# Mutating a helical minibinder against an Rrf2 family regulator

The target is a bacterial transcriptional regulator of the Rrf2 family. The binding site spans a helix near its N-terminus, a second helix farther along the chain, and neighbouring loops.

Target sequence: MLSNTAEYALKAVLYLAERHGGPPVRAGEMADALRIPRNYLAKILHELARSGVLTSARGKLGGFRLARRPREIPLLMVVSRFDRIEARRSCLLGKRECTDRHPCAAHGRWKALGEQTAAFFRDTTVADLLQDGELAA

Starting binder, 73 residues: GLFLLLKTIQFLNHVEDMYNFQYEWYEREAKEAKEKGLGSEEFLKELKEEFVKEFEEDLEKLFKKFIEEVNNQ

Here is the predicted structure of the unmutated complex.
Amino acid sequence: MLSNTAEYALKAVLYLAERHGGPPVRAGEMADALRIPRNYLAKILHELARSGVLTSARGKLGGFRLARRPREIPLLMVVSRFDRIEARRSCLLGKRECTDRHPCAAHGRWKALGEQTAAFFRDTTVADLLQDGELAA
Amino acid sequence: GLFLLLKTIQFLNHVEDMYNFQYEWYEREAKEAKEKGLGSEEFLKELKEEFVKEFEEDLEKLFKKFIEEVNNQ
């Protein structure tokens, strides 16, 4: 399913989305709140900054913020550096010769599931996951 | 029992994901340093030691969380 790294990336982005419009949030604060190892999360946050999902600021009042509004961030943008969601079109049964032209018994259903999964991450935004109300400050 | 076995497997998968990501991060830093001419033996040794220290700190935290989960079943 989703890797632990990608899951943590998504949790961090959701944490920041709840606080969108407020001051930057430090990695240590997020690590404590989310119960994620500090150095692991710090590296995940920096990778998200390199990909343009987050921005970082230095100094005493520094930290991380979303680089875009939550509604402008598809889930795929968050997880793609950590999980190969779009590349999961291999045969369920592991057969190399299983293709659209030479399918195994499960090929059609597995392909459809993979396409639905990729579409979910492509079409769903961070804002869609915050359905219960207003974004925090 | 089955609970302990499943939690242990989950913990080990977690450690593997964390190690692979952090090791790749370290490898990229080391490669970039060499390409920029900052790759003295001393600097590269310090970078590796920092990676090891940071991973060990993270592993200890993850292990404590695992023990809490097992004890609170």
């Amino acid at each position: 399913m989703l890797s632990n790294t990608a899951e943590y990336a998504l949790k961090a982005v959701l944490y920041l989305a709840e606080r969108h419009g407020g001051p930057p949030v430090r990695a240590g604060e997020m690590a404590d709140a989310l119960r994620i190892p500090r150095n692991y999360l710090a590296k995940i946050l920096h990778e998200l900054a390199r990909s343009g999902v987050l921005t970082s600021a230095r100094g005493k009042l520094g930290g991380f913020r979303l680089a875009r509004r939550p509604r402008e961030i598809p889930l795929l943008m968050v997880v793609s550096r950590f999980d190969r969601i779009e590349a999961r079109r291999s045969c369920l049964l592991g057969k190399r010769e299983c293709t659209d032209r030479h399918p195994c018994a499960a090929h059609g259903r597995w392909k459809a599931l993979g396409e639905q999964t990729a579409a979910f991450f492509r079409d769903t935004t961070v804002a869609d996951l915050l359905q219960d109300g207003e974004l925090a400050a | 029992g089955l609970f302990l076995l499943l939690k242990t497997i989950q913990f080990l998968n977690h450690v593997e994901d964390m190690y692979n990501f952090q090791y790749e991060w370290y490898e990229r830093e080391a490669k970039e340093a060499k390409e920029k001419g900052l790759g003295s033996e001393e600097f590269l040794k310090e970078l590796k030691e920092e990676f090891v220290k940071e991973f060990e700190e993270d592993l200890e935290k993850l292990f404590k969380k695992f023990i809490e989960e097992v004890n609170n079943q």

The site offers nonpolar surface at target Tyr8, Pro37, Tyr40, Ile44 and Phe82, polar groups at Asn4 and Asn39, and charges at Arg35, Lys43, Glu47, Arg50 and Arg81. The binder meets it with two helices.

All structures and changes in binding here are computed predictions, with no measurement behind them. Each mutant is made from the current lead, the best design so far, and compared with it. Mutations always refer to the binder.

## The middle of helix 1

The first mutant is p.Trp25Asp. In the starting design, binder Trp25 lies against target Lys43 and His46. Predicted affinity is lower, and the mutant cannot be placed reliably on the target. An acid beside a lysine might look attractive, but the short aspartate probably cannot replace the broad packing surface of an indole ring.

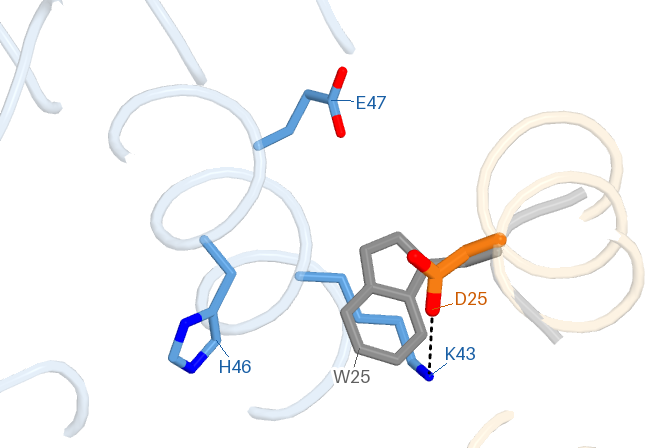
The p.Trp25Asp mutation, with the old side chain in gray, the new one in orange, and target Lys43, His46 and Glu47 in blue. In every panel, a dashed line is a polar contact in that particular model; some don't hold up in repeat predictions, and the text doesn't count them.

In p.Met18Gln, the residue replaced rests on target Pro37 and Tyr40. The change is predicted to be severely damaging, with no dependable bound structure. Glutamine has about the reach of methionine, so the likely problem is a polar amide facing two rings that favor a nonpolar partner.

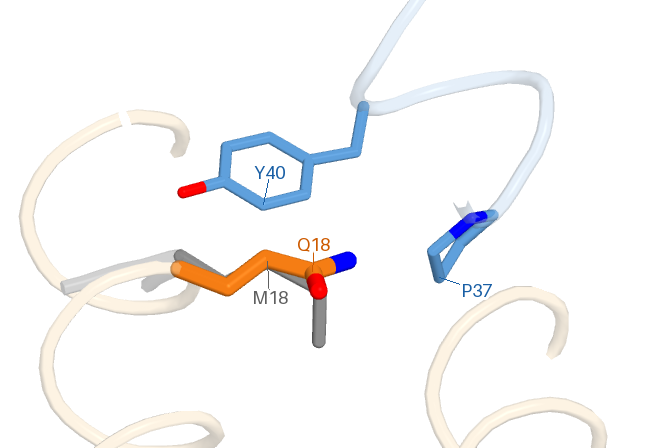
The p.Met18Gln mutation beside target Pro37 and Tyr40.

With p.Met18Trp, a large aromatic takes the same place against target Pro37 and Tyr40. This mutant is far inferior by the score, and its binding mode is uncertain. Hydrophobicity alone seems insufficient: a slim, flexible methionine may fit where a rigid indole cannot.

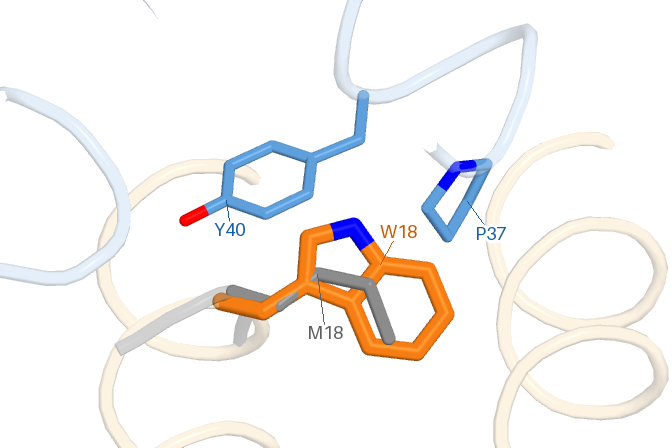
The p.Met18Trp mutant laid onto the earlier design's pose, with target Pro37 and Tyr40.

Next, p.Gln22Ile replaces a glutamine that touches target Tyr40 and hydrogen-bonds to target Lys43. It is predicted to be neutral and is not kept. Isoleucine packs against both residues and binder Tyr26 gains contact with target Lys43, while binder Glu54 loses its backbone hydrogen bond to target Asn39. The added packing may roughly offset the lost hydrogen bonds.

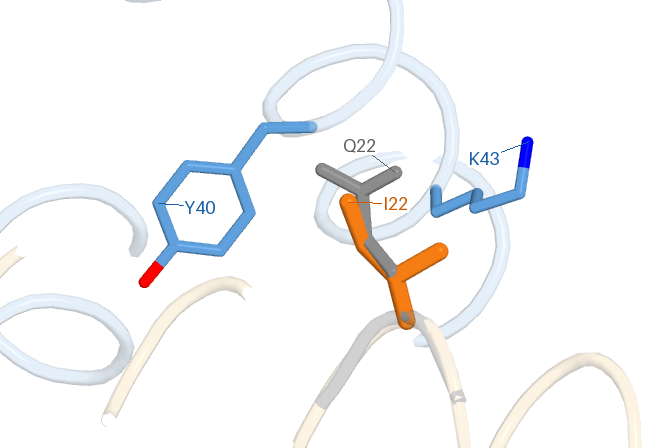
The p.Gln22Ile mutation with target Tyr40 and Lys43.

## Around target Asn39, Tyr40 and Lys43

On helix 2, p.Asp58Ser alters a residue that sits against target Pro37 and Asn39, hydrogen-bonding to the Asn39 side chain and to the backbone of Asn39 and Tyr40. Predicted affinity is much lower, and no trustworthy complex emerges. The aspartate probably caps the start of a target helix, where backbone NH groups lack partners. Serine is shorter and uncharged, and would do this less well.

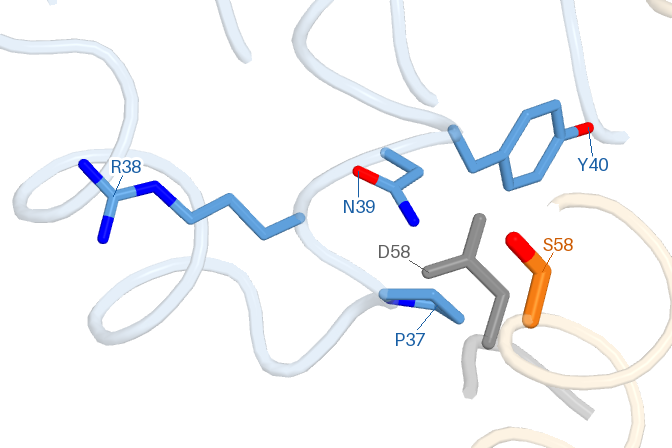
The p.Asp58Ser mutation near target Pro37, Arg38, Asn39 and Tyr40.

The mutation p.Asp58Leu presents a similarly branched but nonpolar side chain to target Pro37, Asn39 and Tyr40. It is predicted to be strongly deleterious, leaving the binder's position unresolved. A leucine side chain cannot accept hydrogen bonds, so it would presumably cover the target's polar groups without satisfying them.

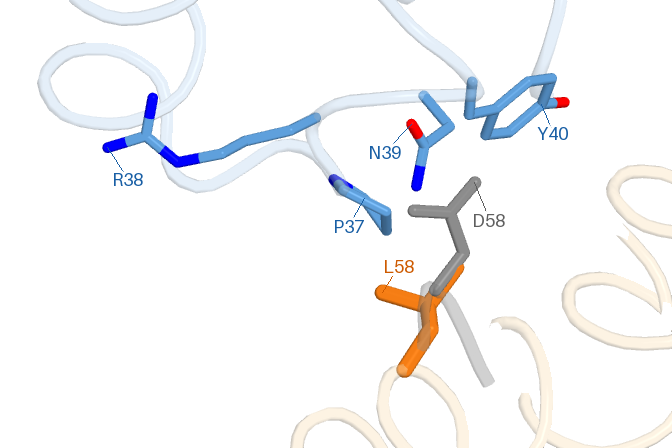
The p.Asp58Leu mutant overlaid on the earlier pose, with target Pro37, Arg38, Asn39 and Tyr40.

The pair p.Phe21Trp + p.Trp25Glu changes two aromatics on helix 1. Binder Phe21 nestles among target Thr5, Tyr40, Lys43, Ile44 and Phe82, while binder Trp25 covers target Lys43 and His46. By the score, the pair is far inferior, and it yields no reliable contacts. Crowding at position 21, loss of the ring at position 25, or both could be responsible.

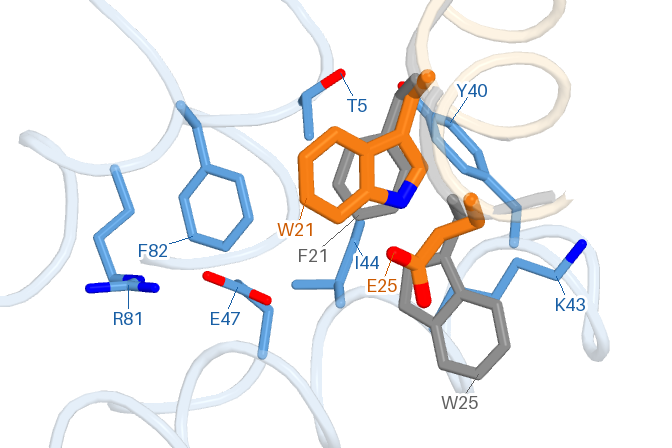
The p.Phe21Trp + p.Trp25Glu mutations among target Thr5, Tyr40, Lys43, Ile44, Glu47, Arg81 and Phe82.

In p.Trp25Gln + p.Glu54Tyr, the tryptophan on target Lys43 and His46 is replaced along with a glutamate that contacts target Asn39 and forms a salt bridge with Lys43. The combination is predicted to be highly damaging, with no clear docking arrangement. Target Lys43 would lose both an aromatic neighbour and a countercharge, although the cost of each cannot be separated.

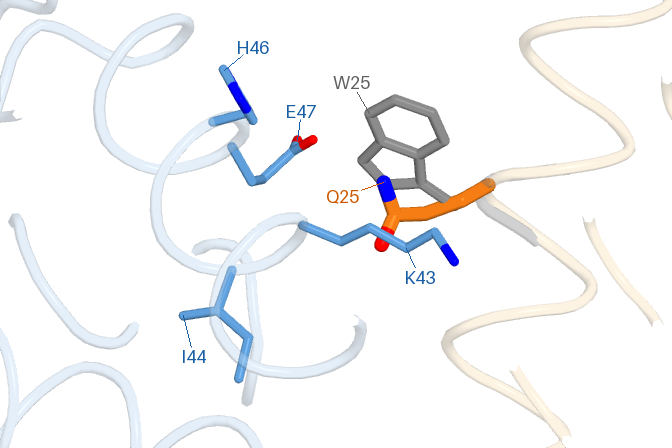
The p.Trp25Gln mutation laid onto the earlier pose, with target Lys43, Ile44, His46 and Glu47.

## Along helix 1, from target Asn4 to His46

The mutant p.His14Glu + p.Gln22Met alters positions two turns apart. Binder His14 touches target Asn4 and Tyr8 and hydrogen-bonds to the latter, while binder Gln22 meets target Tyr40 and Lys43. Predicted affinity is much higher, and this becomes the current lead. Binder Glu14 keeps the histidine's contacts, and Met22 lies along target Tyr40 and Lys43 without the former hydrogen bond. A carboxylate may be a better acceptor for the tyrosine hydroxyl, and methionine may mould better to its neighbours, but neither mutation can be credited alone.

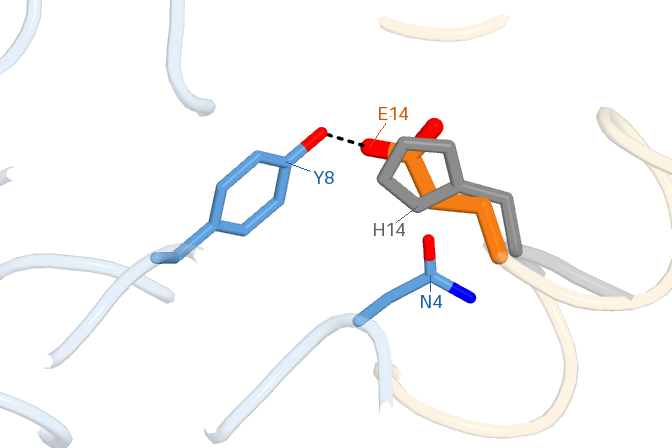
The p.His14Glu mutation beside target Asn4 and Tyr8.

On this new background, p.Trp25Asp again removes the ring that rests on target Lys43 and His46. The mutant is far inferior to the current lead by the score and has no convincing placement. The changes at binder positions 14 and 22 apparently do not make the tryptophan dispensable.

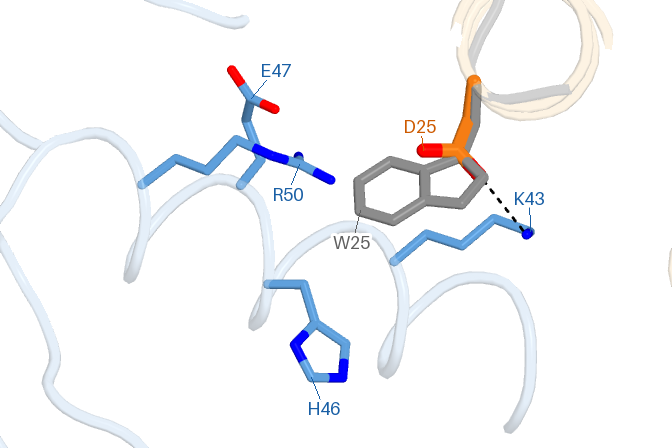
The p.Trp25Asp mutation with target Lys43, His46, Glu47 and Arg50.

With p.Glu14Asn, a shorter amide replaces the glutamate that touches target Asn4 and both packs and hydrogen-bonds with target Tyr8. The effect is predicted to be strongly deleterious. Binder Asn14 reaches only target Asn4, and binder Asp17 loses a hydrogen bond to that residue. Losing all contact with target Tyr8, together with this nearby disturbance, is a plausible cause.

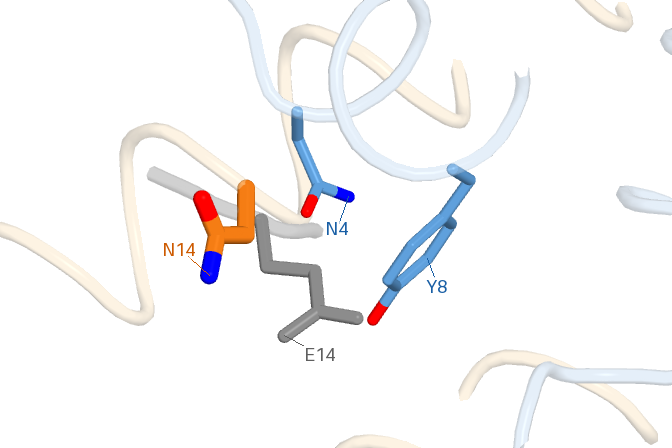
The p.Glu14Asn mutation near target Asn4 and Tyr8.

## Both helices around target Pro37 and Tyr40

In p.Asn13Glu + p.Leu62Met, the old asparagine only grazes target Asn4, and the old leucine leans on target Pro37. The pair is predicted to be tolerated, without gain, and is not carried forward. Both new residues make the same contacts as their predecessors, which probably explains the lack of change.

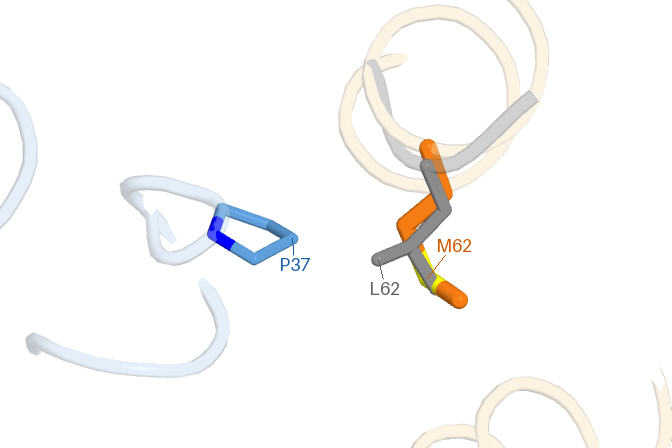
The p.Leu62Met mutation next to target Pro37.

The mutation p.Phe21Asp puts a small acid in place of the ring surrounded by target Thr5, Tyr40, Lys43, Ile44 and Phe82. Predicted affinity is far lower, and the complex cannot be modelled with confidence. Aspartate would likely leave this largely nonpolar pocket underfilled and pay heavily for shedding water.

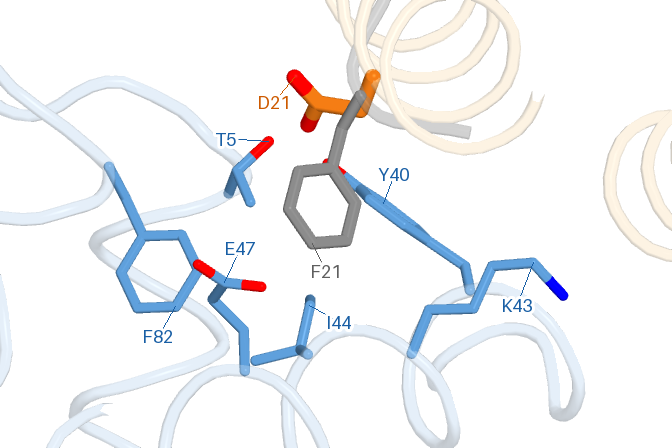
The p.Phe21Asp mutant superposed on the earlier pose, with target Thr5, Tyr40, Lys43, Ile44, Glu47 and Phe82.

Next, p.Asp58Asn converts the carboxylate that hydrogen-bonds to target Asn39 and Tyr40 into an amide of nearly identical shape. This is predicted to be severely damaging, and the bound geometry is uncertain. Taken with serine and leucine, the result suggests that the start of this target helix needs the negative charge and paired acceptor oxygens of aspartate.

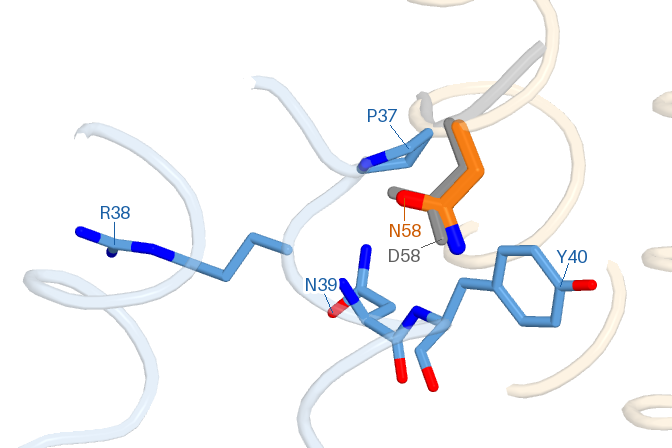
The p.Asp58Asn mutation with target Pro37, Arg38, Asn39 and Tyr40.

## The margins of the interface

The mutation p.Leu59Lys changes a helix 2 residue that has no consistent contact with the target. It is predicted to be beneficial, and the mutant becomes the current lead. Lysine makes no lasting contact either, and binder Met18 loses its packing against target Pro37. The contacts do not explain the gain.

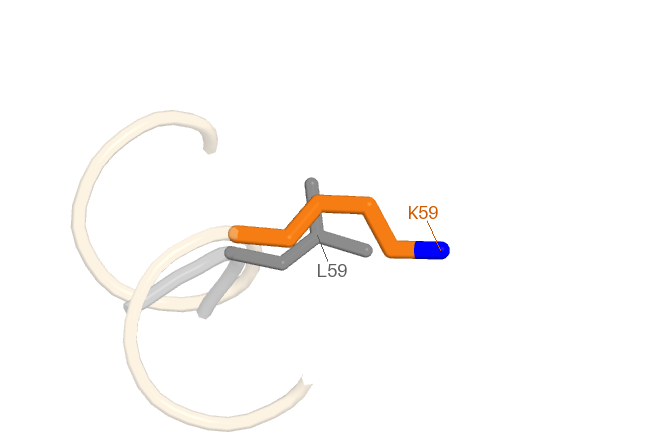
The p.Leu59Lys mutation, with no target residue near enough to be drawn.

In p.Arg28His, the original arginine forms a salt bridge with target Glu47 and touches target Arg50, lying near the like charges of Arg50 and Arg81. The mutant is inferior by the score. Histidine hydrogen-bonds to target Arg50, and binder Met18 and Trp25 pick up packing with target Pro37 and His46, respectively. The lost salt bridge seems to outweigh these contacts and any relief from repulsion.

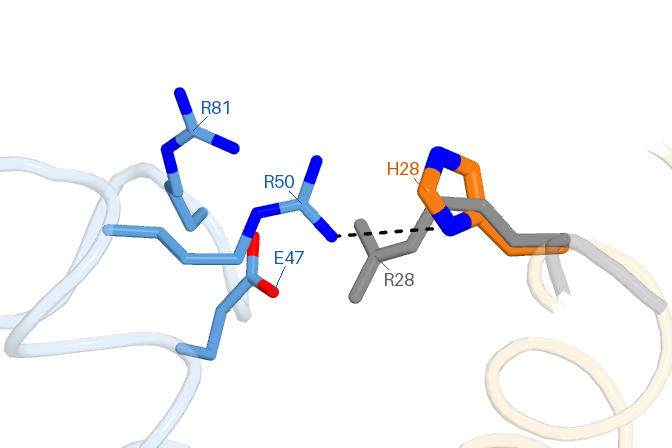
The p.Arg28His mutation among target Glu47, Arg50 and Arg81.

## Helix 2 and the stretch from target Arg35 to Tyr40

With p.Lys61Phe, an aromatic replaces a lysine that only brushes target Pro37. The change is predicted to be advantageous and joins the current lead. Binder Phe61 lies across target Arg35, Ile36 and Pro37. Binder Met18 also regains target Pro37, and binder Trp25 gains packing with target His46 and Glu47. The ring probably helps by covering underused loop surface, and removing a positive charge near target Arg35 may contribute.

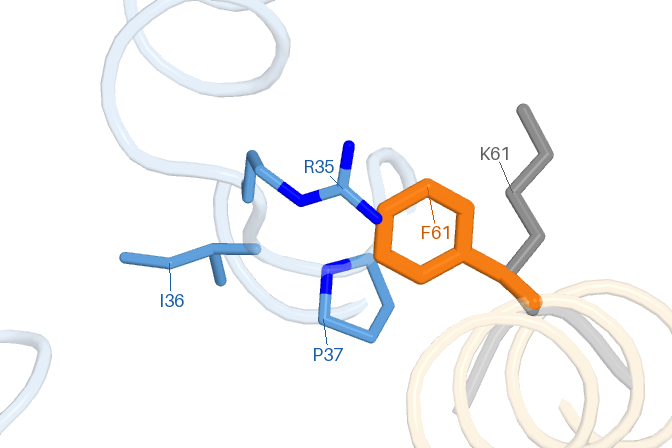
The p.Lys61Phe mutation beside target Arg35, Ile36 and Pro37.

The pair p.Glu14Val + p.Lys65Leu replaces the glutamate that contacts target Asn4 and Tyr8 and a lysine that rests on target Arg35 and hydrogen-bonds to its backbone. Predicted affinity is about unchanged, so the current lead stays. Both new side chains preserve the packing while giving up the hydrogen bonds. Set against the asparagine result, this suggests that contact with target Tyr8 matters more at position 14 than charge, though opposing effects of the two mutations could be cancelling.

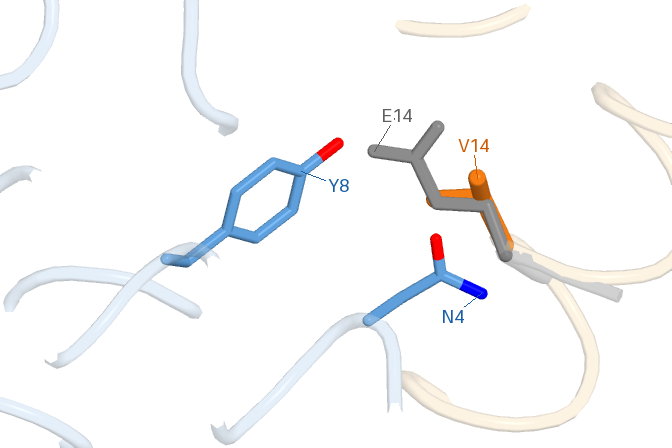
The p.Glu14Val mutation with target Asn4 and Tyr8.

In p.Glu57Asn + p.Asp58Thr, both original acids hydrogen-bond to target Asn39, and the aspartate also engages target Pro37 and the Tyr40 backbone. The pair is predicted to be highly deleterious and gives no credible bound model. Loss of the proposed helix cap fits the other substitutions at binder position 58, although position 57 may share the cost.

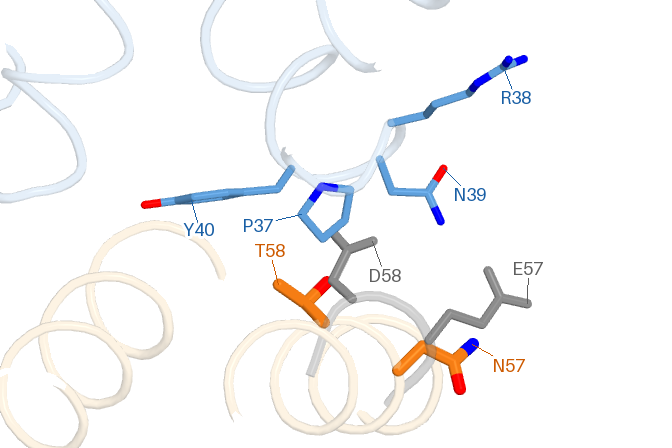
The p.Glu57Asn + p.Asp58Thr mutations near target Pro37, Arg38, Asn39 and Tyr40.

## The whole interface

The best design carries p.His14Glu + p.Gln22Met + p.Leu59Lys + p.Lys61Phe. Its predicted affinity is much higher than that of the starting binder, and its interface is modelled with confidence.

Final binder: GLFLLLKTIQFLNEVEDMYNFMYEWYEREAKEAKEKGLGSEEFLKELKEEFVKEFEEDKEFLFKKFIEEVNNQ

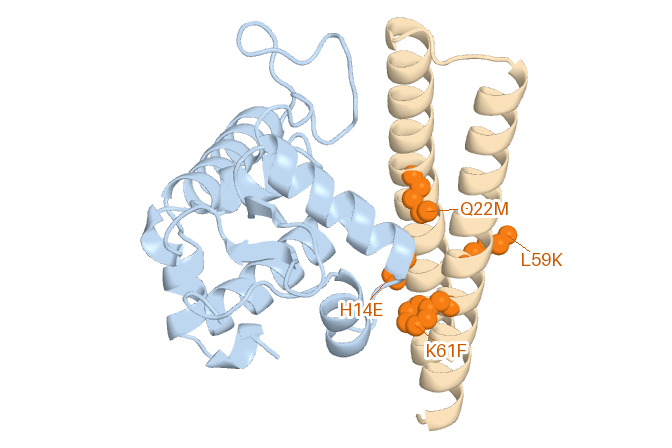
The final complex, with the target in pale blue, the binder in pale orange, and side chains that differ from the start as orange spheres.

The predictions favor a nonpolar stripe on binder helix 1: flexible Met18 against target Pro37 and Tyr40, Phe21 in the pocket by target Ile44 and Phe82, and Trp25 over target Lys43, His46 and Glu47. Binder Glu14 and Met22 are favored as a pair, and position 14 appears to need a side chain that stays against target Tyr8. On helix 2, they favor Asp58 facing the backbone of target Asn39 and Tyr40, and an aromatic at position 61 over the target's Arg35 to Pro37 loop. Lysine is preferred to leucine at binder position 59, for no evident interface reason.

Polar contacts surround this core in the model. Binder Asp17 and Glu57 hydrogen-bond to target Asn4 and Asn39, while binder Arg28, Glu32, Glu54 and Glu68 pair with target Glu47, Arg50, Lys43 and Arg35, respectively. Of these binder residues only Arg28 is tested alone, and it is preferred to histidine.

The predictions argue against aspartate in place of the rings at binder positions 21 and 25, a polar or bulky residue at 18, asparagine at 14, and every tested replacement of Asp58, even one as close as asparagine.